Shaping a minibinder against a DUF493 protein

The starting design is a helical minibinder of 93 residues, and its target is a DUF493 domain-containing protein from Bacteroidota. Every structure and binding outcome here comes from computer prediction, and none has been measured.

Target sequence: MSEGTFDKLREQLELQEWPNVYLFKFIVPNTPHLLAQTTALFDETAHIQFHESSNAKFVSVSVKEMMLDVDSIIEVYNKAQKIEGIISL

Starting design: MNIEELKRLVREWGSKGGIPEGLGYQPVILFLKNNAKSLDEVEEIRRLVLRAVKRFVKARDLEDALEILLEFVNEDFEELKEYVEERLREEAQ

Backbone model:
Amino acid sequence: MSEGTFDKLREQLELQEWPNVYLFKFIVPNTPHLLAQTTALFDETAHIQFHESSNAKFVSVSVKEMMLDVDSIIEVYNKAQKIEGIISL
Amino acid sequence: MNIEELKRLVREWGSKGGIPEGLGYQPVILFLKNNAKSLDEVEEIRRLVLRAVKRFVKARDLEDALEILLEFVNEDFEELKEYVEERLREEAQ
């Protein structure tokens, strides 16, 4: 994982006003352990939606959450990259 | 960043088996929100993103998730087109 990837995202996010709603989207293998790790990235007030893939091998996780600043968004992605098999969209 | 750099990023994304470092296509959406000069540009990039997603699916053995990924891209680009259309209308006043 390259620091340069976050630089481009940070550059675009800095052009927006914060606090604001941000929509996170992830795909993870459909196992309770990985789903739990993914939901643990967010607090209990987050609006989380799950959708199973066609043969239930994966689950999409969509999270709409009020984010205070760019650093908090980047921190979510930093934590997410440690989850085995996660795909951030 | 400019539109040609964005196209290169999206093309590399698909050929390398995914959005680099787990960031997704959100930087693409954010860039277009602020910088797209026409709906044609948005549509051109949407097609590139869709191609990248399909290549990514094959490279990572994710065919089971293809429908979800396509749905996400199309939903995000529909919302983006509405935003850009409104912005362009306001700029034309």
């Amino acid at each position: 994982m390259s620091e340069g990837t976050f630089d481009k995202l940070r550059e675009q996010l800095e052009l927006q006003e914060w606090p604001n709603v941000y929509l996170f989207k992830f795909i993870v293998p459909n196992t309770p352990h990985l789903l739990a790790q993914t939901t643990a990235l967010f607090d209990e007030t987050a609006h989380i939606q799950f959708h199973e893939s066609s043969n239930a091998k994966f689950v999409s996780v969509s999270v709409k959450e009020m984010m205070l600043d760019v650093d908090s968004i980047i921190e979510v992605y930093n934590k997410a990259q440690k989850i085995e098999g996660i795909i951030s969209l | 960043m400019n539109i040609e750099e964005l196209k290169r990023l999206v093309r590399e994304w698909g050929s390398k088996g995914g959005i680099p470092e787990g960031l997704g296509y959100q930087p693409v959406i954010l860039f277009l929100k602020n910088n797209a000069k026409s709906l044609d540009e948005v549509e051109e990039i949407r097609r590139l993103v869709l191609r990248a997603v399909k290549r990514f699916v094959k490279a990572r053995d994710l065919e089971d998730a293809l429908e979800i990924l396509l749905e996400f891209v199309n939903e995000d680009f529909e919302e983006l087109k509405e935003y850009v259309e409104e912005r362009l209308r306001e700029e034309a006043q």

The binder's second helix lays Pro27, Leu30 and Phe31 against a target helix bearing Leu9, Gln12 and Leu13. Its fourth helix crosses the target's strands, where Ala65, Ile68, Leu69 and Phe72 together cover target Lys25, Ile27, Phe58 and Ser60. At one end, binder Asp64 hydrogen-bonds to target Ser53 and Asn55 in a loop; at the other, binder Asp76 forms a salt bridge with target Lys25. All swaps are in the binder, and each variant is built on the running best, initially this design.

1. Honestly, Gln26Lys + Ile68Leu looks like an improvement in predicted binding. In the second helix, Gln26 only grazes the target, whereas Lys26 rests against target Leu9 and Leu89. Leu68 keeps isoleucine's contacts with target Ser53 and Ser60 and adds Ile27, His51, Phe58 and Val59. Leucine branches farther from the backbone, which may suit this patch, though either swap could explain the gain. Both are carried forward.

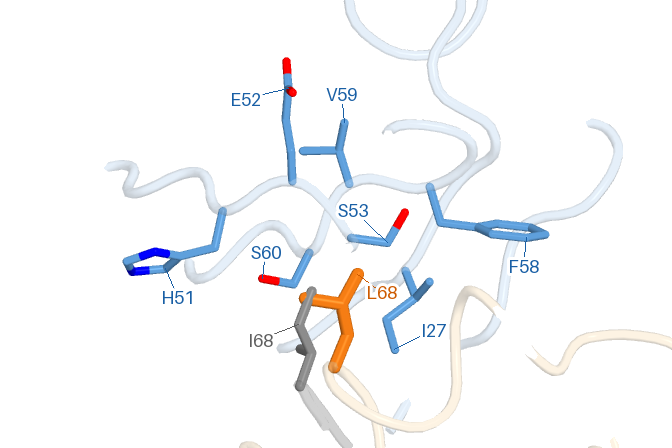
Ile68Leu near target Ile27, His51, Phe58 and Ser60, with the old side chain gray, the new one orange and target residues blue. The close-ups each come from a single predicted structure, whose polar contacts are dashed; the text counts only contacts that most of the models share.

2. With Met1Gln + Ala65Glu, predicted binding deteriorates sharply. Position 1 stays peripheral. Glu65 still meets target Phe58 and adds a hydrogen bond to target Ser53, but neighboring binder Asp64 loses its packing against target Lys57 and Phe58. A larger, charged side chain may crowd a spot that accommodates alanine. The running best stays.

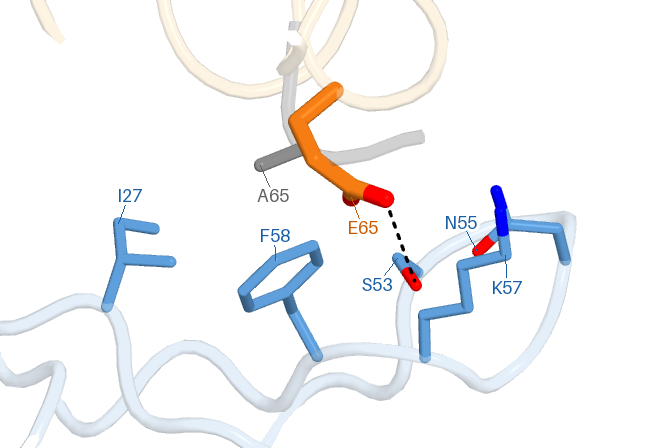
Ala65Glu beside target Ser53 and Phe58.

3. Once Leu23Met + Phe31Leu + Leu68Asp is introduced, the modelled interaction persists at about the same strength. The pose shifts, however. Loop residue Met23 touches target Leu9 and Gln12 instead of Phe6 and Leu9, and Leu31 loses phenylalanine's hold on target Gln12. Asp68 trades much of leucine's packing for hydrogen bonds to target Ser53 and Asn55. New contacts elsewhere may compensate, and none of these swaps is kept.

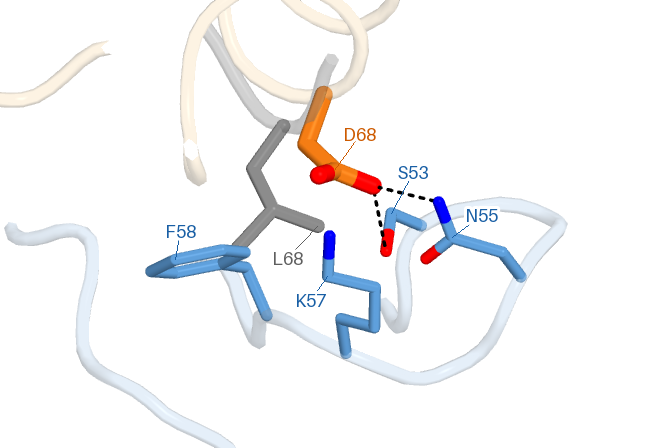
Leu68Asp near target Ser53, Asn55 and Phe58, with the old binder laid onto the new pose.

4. For Leu69Gln + Phe72Glu + Glu75Trp, the predicted outcome is a large loss of affinity. Gln69 puts a polar amide against hydrophobic target Ile27. Glu72 leaves that residue but gains a salt bridge to target Lys25 and a hydrogen bond to target Ser60. Trp75 gives up glutamate's own bridge to Lys25. The new polar bonds apparently cannot repay the combined losses, and the variant is dropped.

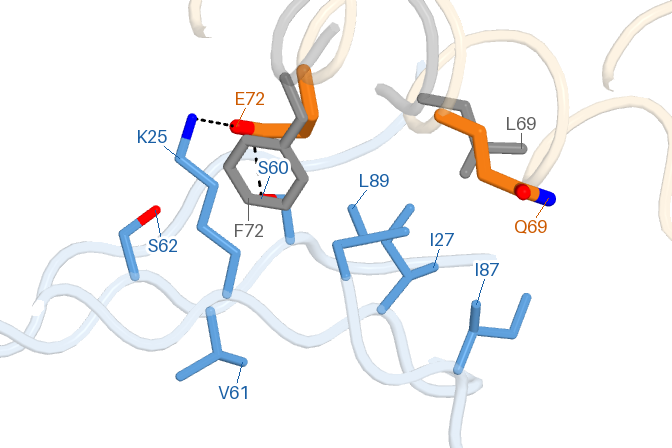
Phe72Glu and Leu69Gln among target Lys25, Ile27, Ser60 and Leu89.

5. Lys26Asn + Glu67Lys + Phe72Ala weakens predicted affinity for the target. In a shifted pose, Asn26 meets target Tyr22 and Leu23 instead of Leu9 and Leu89. Lys67 loses glutamate's hydrogen bond to target Ser54, and Ala72 scarcely reaches target Lys25. Binder Lys16 also comes close to target Lys8, pairing like charges. The cause cannot be singled out, and the running best stands.

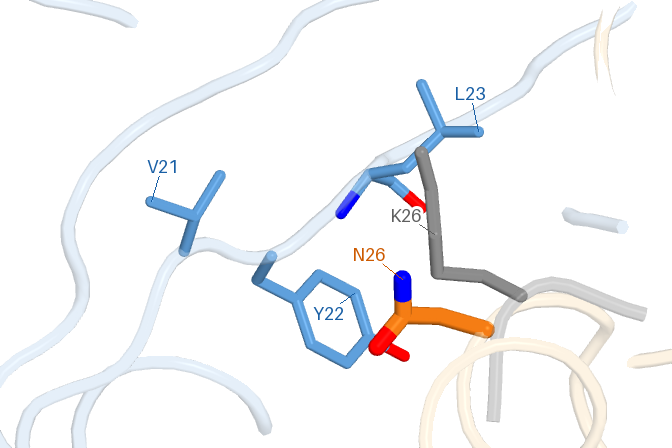
Lys26Asn near target Tyr22 and Leu23, with the old binder laid onto the new pose.

6. Of the running best and the Leu23Lys + Phe56Leu + Leu68Val variant, neither is predicted to bind clearly better. Lys23 keeps target Phe6 but loses Leu9, and Leu56, in the third helix, no longer reaches target Ile87. The shorter Val68 covers only target Ile27, Ser53 and Ser60. Binder Asp64 regains a backbone hydrogen bond to target Ser54, perhaps offsetting the thinner packing. Nothing is carried forward.

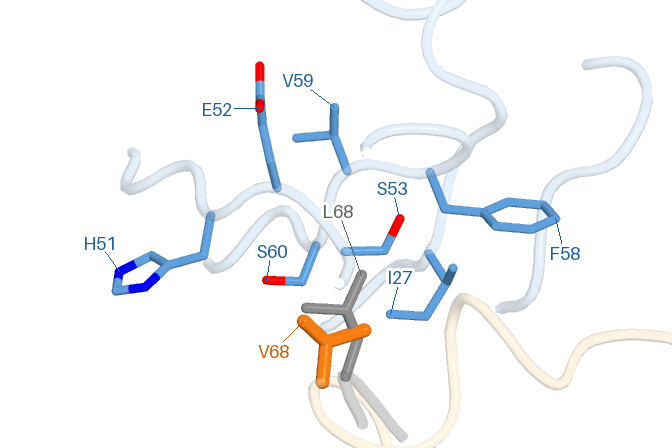
Leu68Val against target Ile27, Ser53 and Ser60.

7. Honestly, Phe72Asp + Glu75Phe looks like a big step backward in predicted binding. Asp72 forms a salt bridge with target Lys25 but leaves Ile27 and Ser60, while Phe75 loses the existing bridge and merely brushes Lys25. As in variant 4, an acid at 72 accompanies an aromatic at 75, so either change, or both, could be costly. Both are discarded.

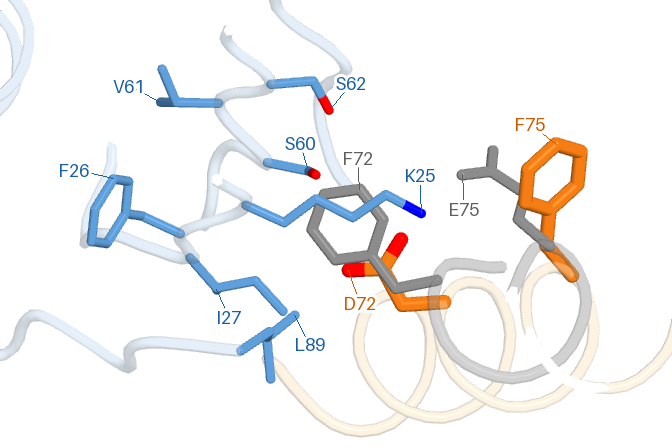
Phe72Asp and Glu75Phe around target Lys25, Ile27 and Ser60.

8. Relative to the running best, predicted binding deteriorates with Asp64Asn + Phe72Tyr. Tyr72 preserves the ring's packing and adds hydrogen bonds to target Ser60 and Ser62. Asn64 still bonds to target Asn55, but loses the bonds to Ser53 and the Lys57 backbone. Removing a negative charge beside that lysine may hurt, as may burying tyrosine's hydroxyl. The pair is set aside.

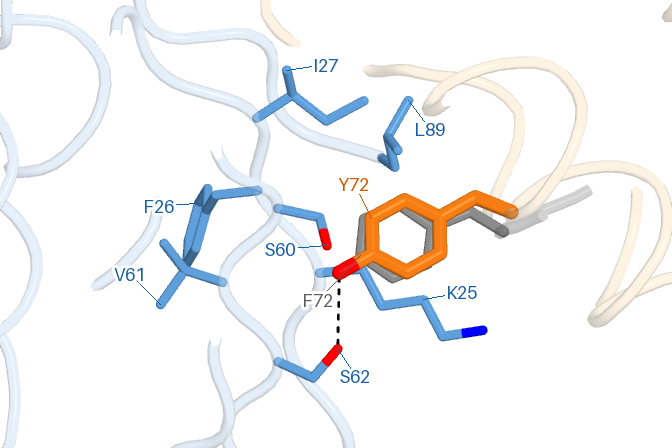
Phe72Tyr near target Lys25, Ile27, Ser60 and Ser62.

9. Once Leu30Met + Leu68Ile is introduced, the modelled interaction weakens. Met30 touches target Gln12 and Leu13 just as leucine does, while Ile68 loses target Phe58 and Val59. This echoes variant 1 in favoring leucine over isoleucine. Yet variants with valine or aspartate there hold level, so coverage alone is no explanation, and methionine may contribute. Both leucines stay.

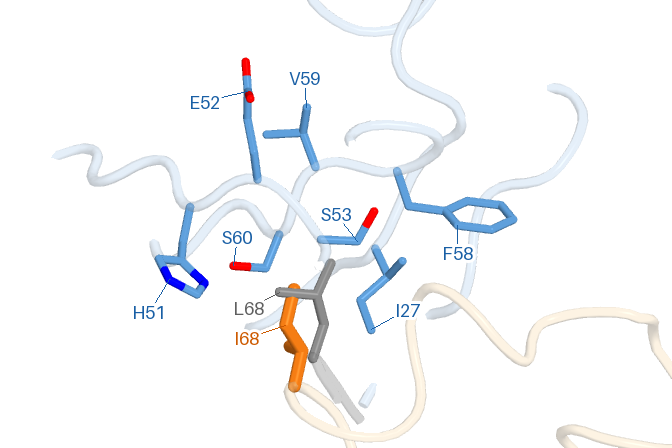
Leu68Ile beside target Ile27, His51, Phe58 and Val59.

10. For Pro20Ser + Phe72Ser, the predicted outcome is a gain of affinity. Neither proline nor serine at loop position 20 touches the target steadily. Ser72 gives up the ring's packing on target Lys25, Ile27, Ser60 and Leu89 for a hydrogen bond to Lys25. The contacts do not readily explain the gain, although removing proline could let the loop settle differently. Both serines join the running best.

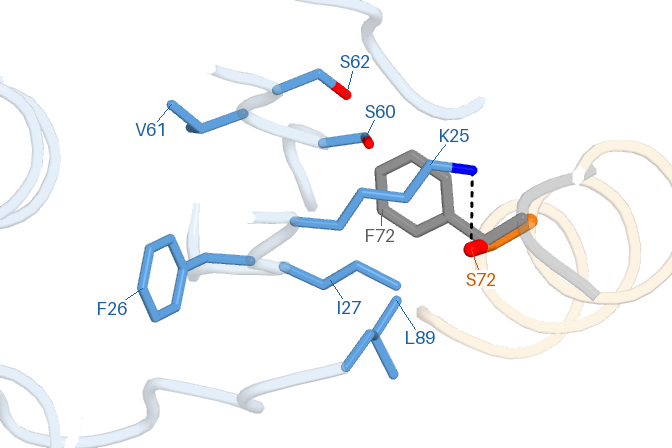
Phe72Ser near target Lys25, Ile27, Ser60 and Leu89.

11. Leu68Lys + Leu69Met lowers the affinity expected for the target. Lys68 hydrogen-bonds to the backbone of target Glu52 but leaves Phe58 and Val59, and Met69 exchanges target Ile27 for Ile87. Binder Glu71 also loses its bond to target His51. These long, flexible side chains may fit the strands less snugly than the leucines, which are retained.

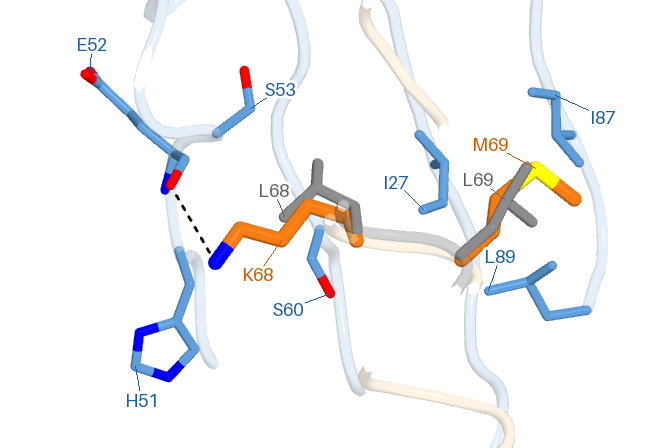
Leu68Lys and Leu69Met near target Ile27, Glu52, Ile87 and Leu89.

12. Between the running best and the Glu67Thr + Leu69Phe variant, the predictions show no clear preference. Thr67 loses glutamate's hydrogen bonds to target Ser54. Phe69 keeps target Ile27 and Leu89 and adds Ile87, suggesting this hydrophobic patch has room for a ring. Binder Asp64 gains bonds to target Ser53 and Ser54 but loses a salt bridge to Lys57. The changes may cancel, and neither swap is adopted.

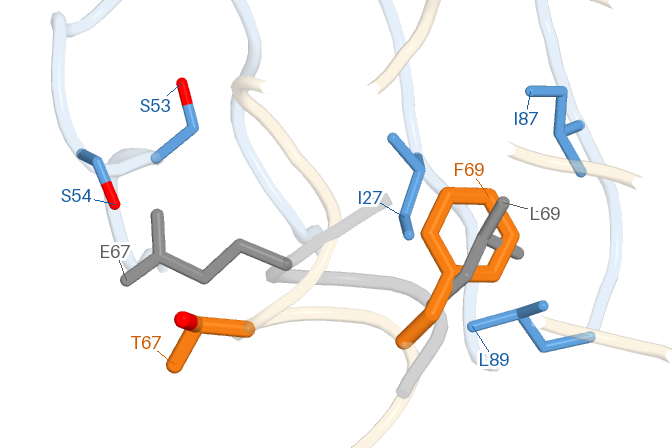
Leu69Phe and Glu67Thr near target Ile27, Ser54, Ile87 and Leu89.

13. Honestly, Pro27Val + Phe31Tyr + Glu71Ile looks like a step forward in predicted binding. Locally, little is gained: Val27 meets target Lys8 and Leu9 as proline does, Tyr31 stays on target Gln12 without the backbone hydrogen bond, and Ile71 loses the bond to target His51. Elsewhere, binder Ser20 bonds to the backbone of target Ser88, binder Leu23 reaches target Leu89, and binder Lys26 reaches target Tyr22. The swaps may together reseat the loop and second helix. All three are carried forward.

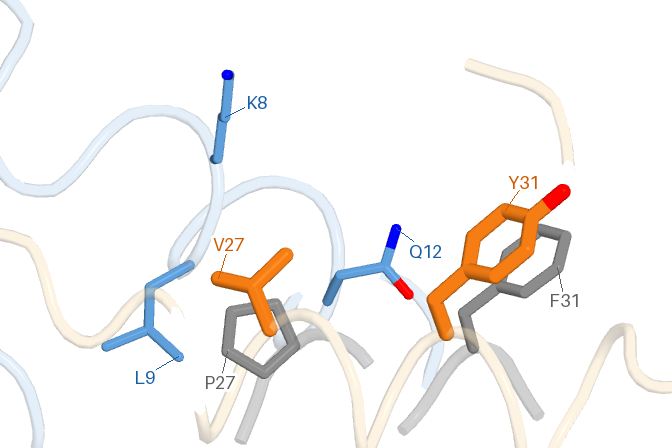
Pro27Val and Phe31Tyr facing target Lys8, Leu9 and Gln12.

14. With Ile3Phe + Ile19Ala, predicted binding falls below the running best. Position 3, in the first helix, has no stable target contact either way. Ala19 loses isoleucine's light touch on target Ser88 and Leu89, and binder Ser20 lets go of target Ile87 and Ser88. Ile19 may brace the loop, though Phe3 could also disturb the fold. Both isoleucines remain.

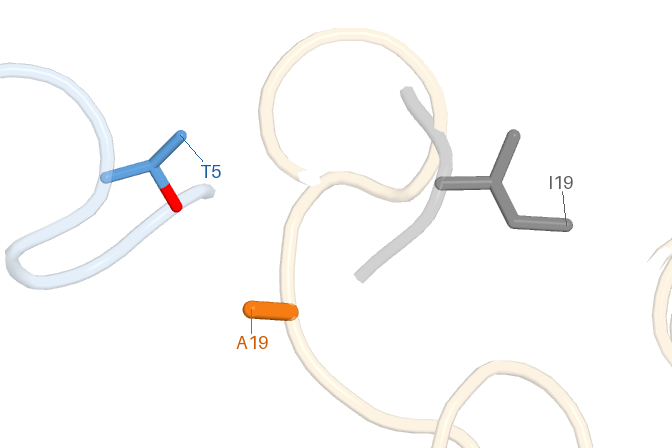
Ile19Ala near target Thr5, with the old binder laid onto the new pose.

15. Once Leu23Val + Glu63Gly is introduced, the modelled interaction is essentially unaltered. Val23 matches leucine's contacts with target Phe6, Leu9, Tyr77, Ser88 and Leu89, so a smaller hydrophobic residue seems sufficient. Position 63, in the fourth helix, stays clear of the target. The running best is unchanged.

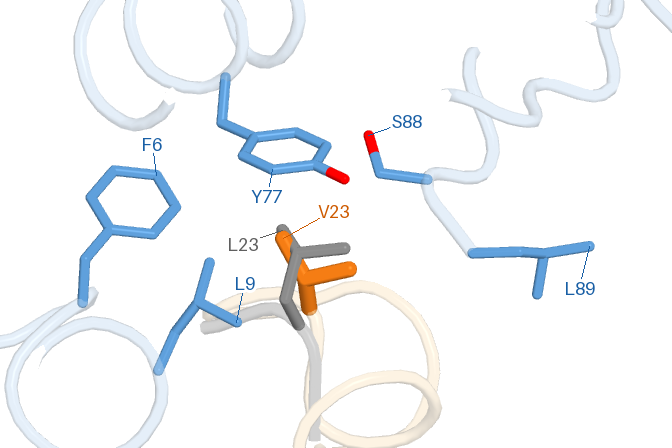
Leu23Val among target Phe6, Leu9, Tyr77, Ser88 and Leu89.

16. For Asp64Trp + Ser72Gln, the prediction is a large loss of affinity. Trp64 still lies against target Lys57 and Phe58, but forfeits the salt bridge to Lys57 and the hydrogen bond to target Asn55. Gln72 gains packing and a hydrogen bond at target Lys25, where serine by now makes only faint contact. Together with variant 8, this suggests the target loop prefers an acid at 64, although both variants also change 72. Neither swap is kept.

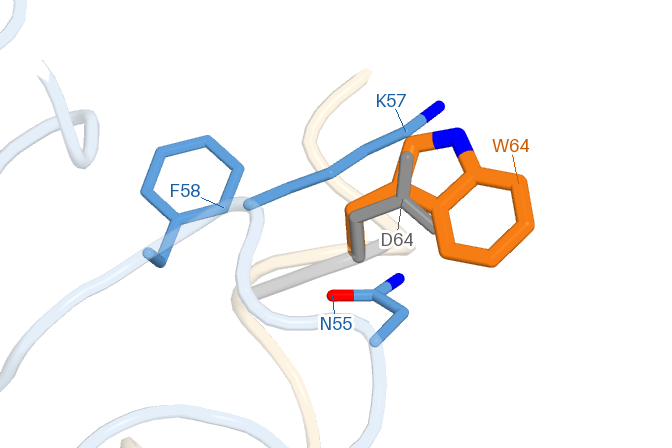
Asp64Trp beside target Asn55, Lys57 and Phe58.

The overall best is variant 13, which carries Pro20Ser + Gln26Lys + Pro27Val + Phe31Tyr + Ile68Leu + Glu71Ile + Phe72Ser. It is predicted to bind far better than the starting design, with a confidently modelled interface.

Final design: MNIEELKRLVREWGSKGGISEGLGYKVVILYLKNNAKSLDEVEEIRRLVLRAVKRFVKARDLEDALELLLISVNEDFEELKEYVEERLREEAQ

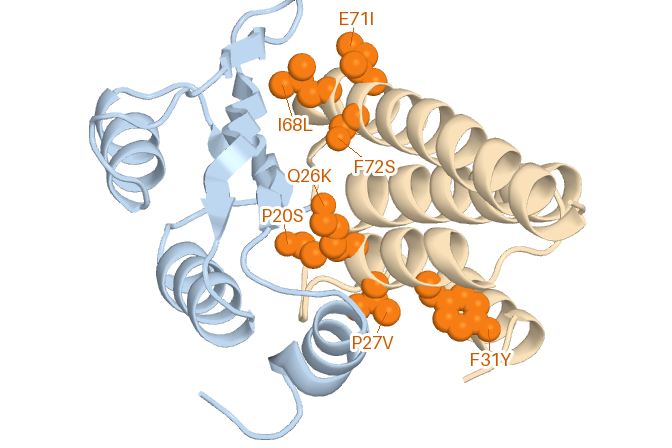
The final complex, with the target pale blue, the binder pale orange and side chains that differ from the start as orange spheres.

Because every variant combines swaps, what this target wants is partly inference. Over its strands, the predictions favor a hydrophobic core: a small residue at binder position 65 against target Phe58, leucine at 68, and leucine or phenylalanine at 69 against target Ile27 and Leu89. They favor acids on the flanks, with binder Asp64 at target Asn55 and Lys57, and binder Glu75 and Asp76 at target Lys25. Serine serves at 72, so a ring there appears unnecessary.

Toward the target's helix and C-terminal end, the favored binder has Ile19 and Ser20 in the loop, leucine or valine at 23, and Lys26, Val27, Leu30 and Tyr31 along the second helix. The predictions argue against combinations that remove the acid at 64, put glutamate at 65, shrink 19 to alanine, or pair an acid at 72 with an aromatic at 75, even when a new hydrogen bond or salt bridge appears.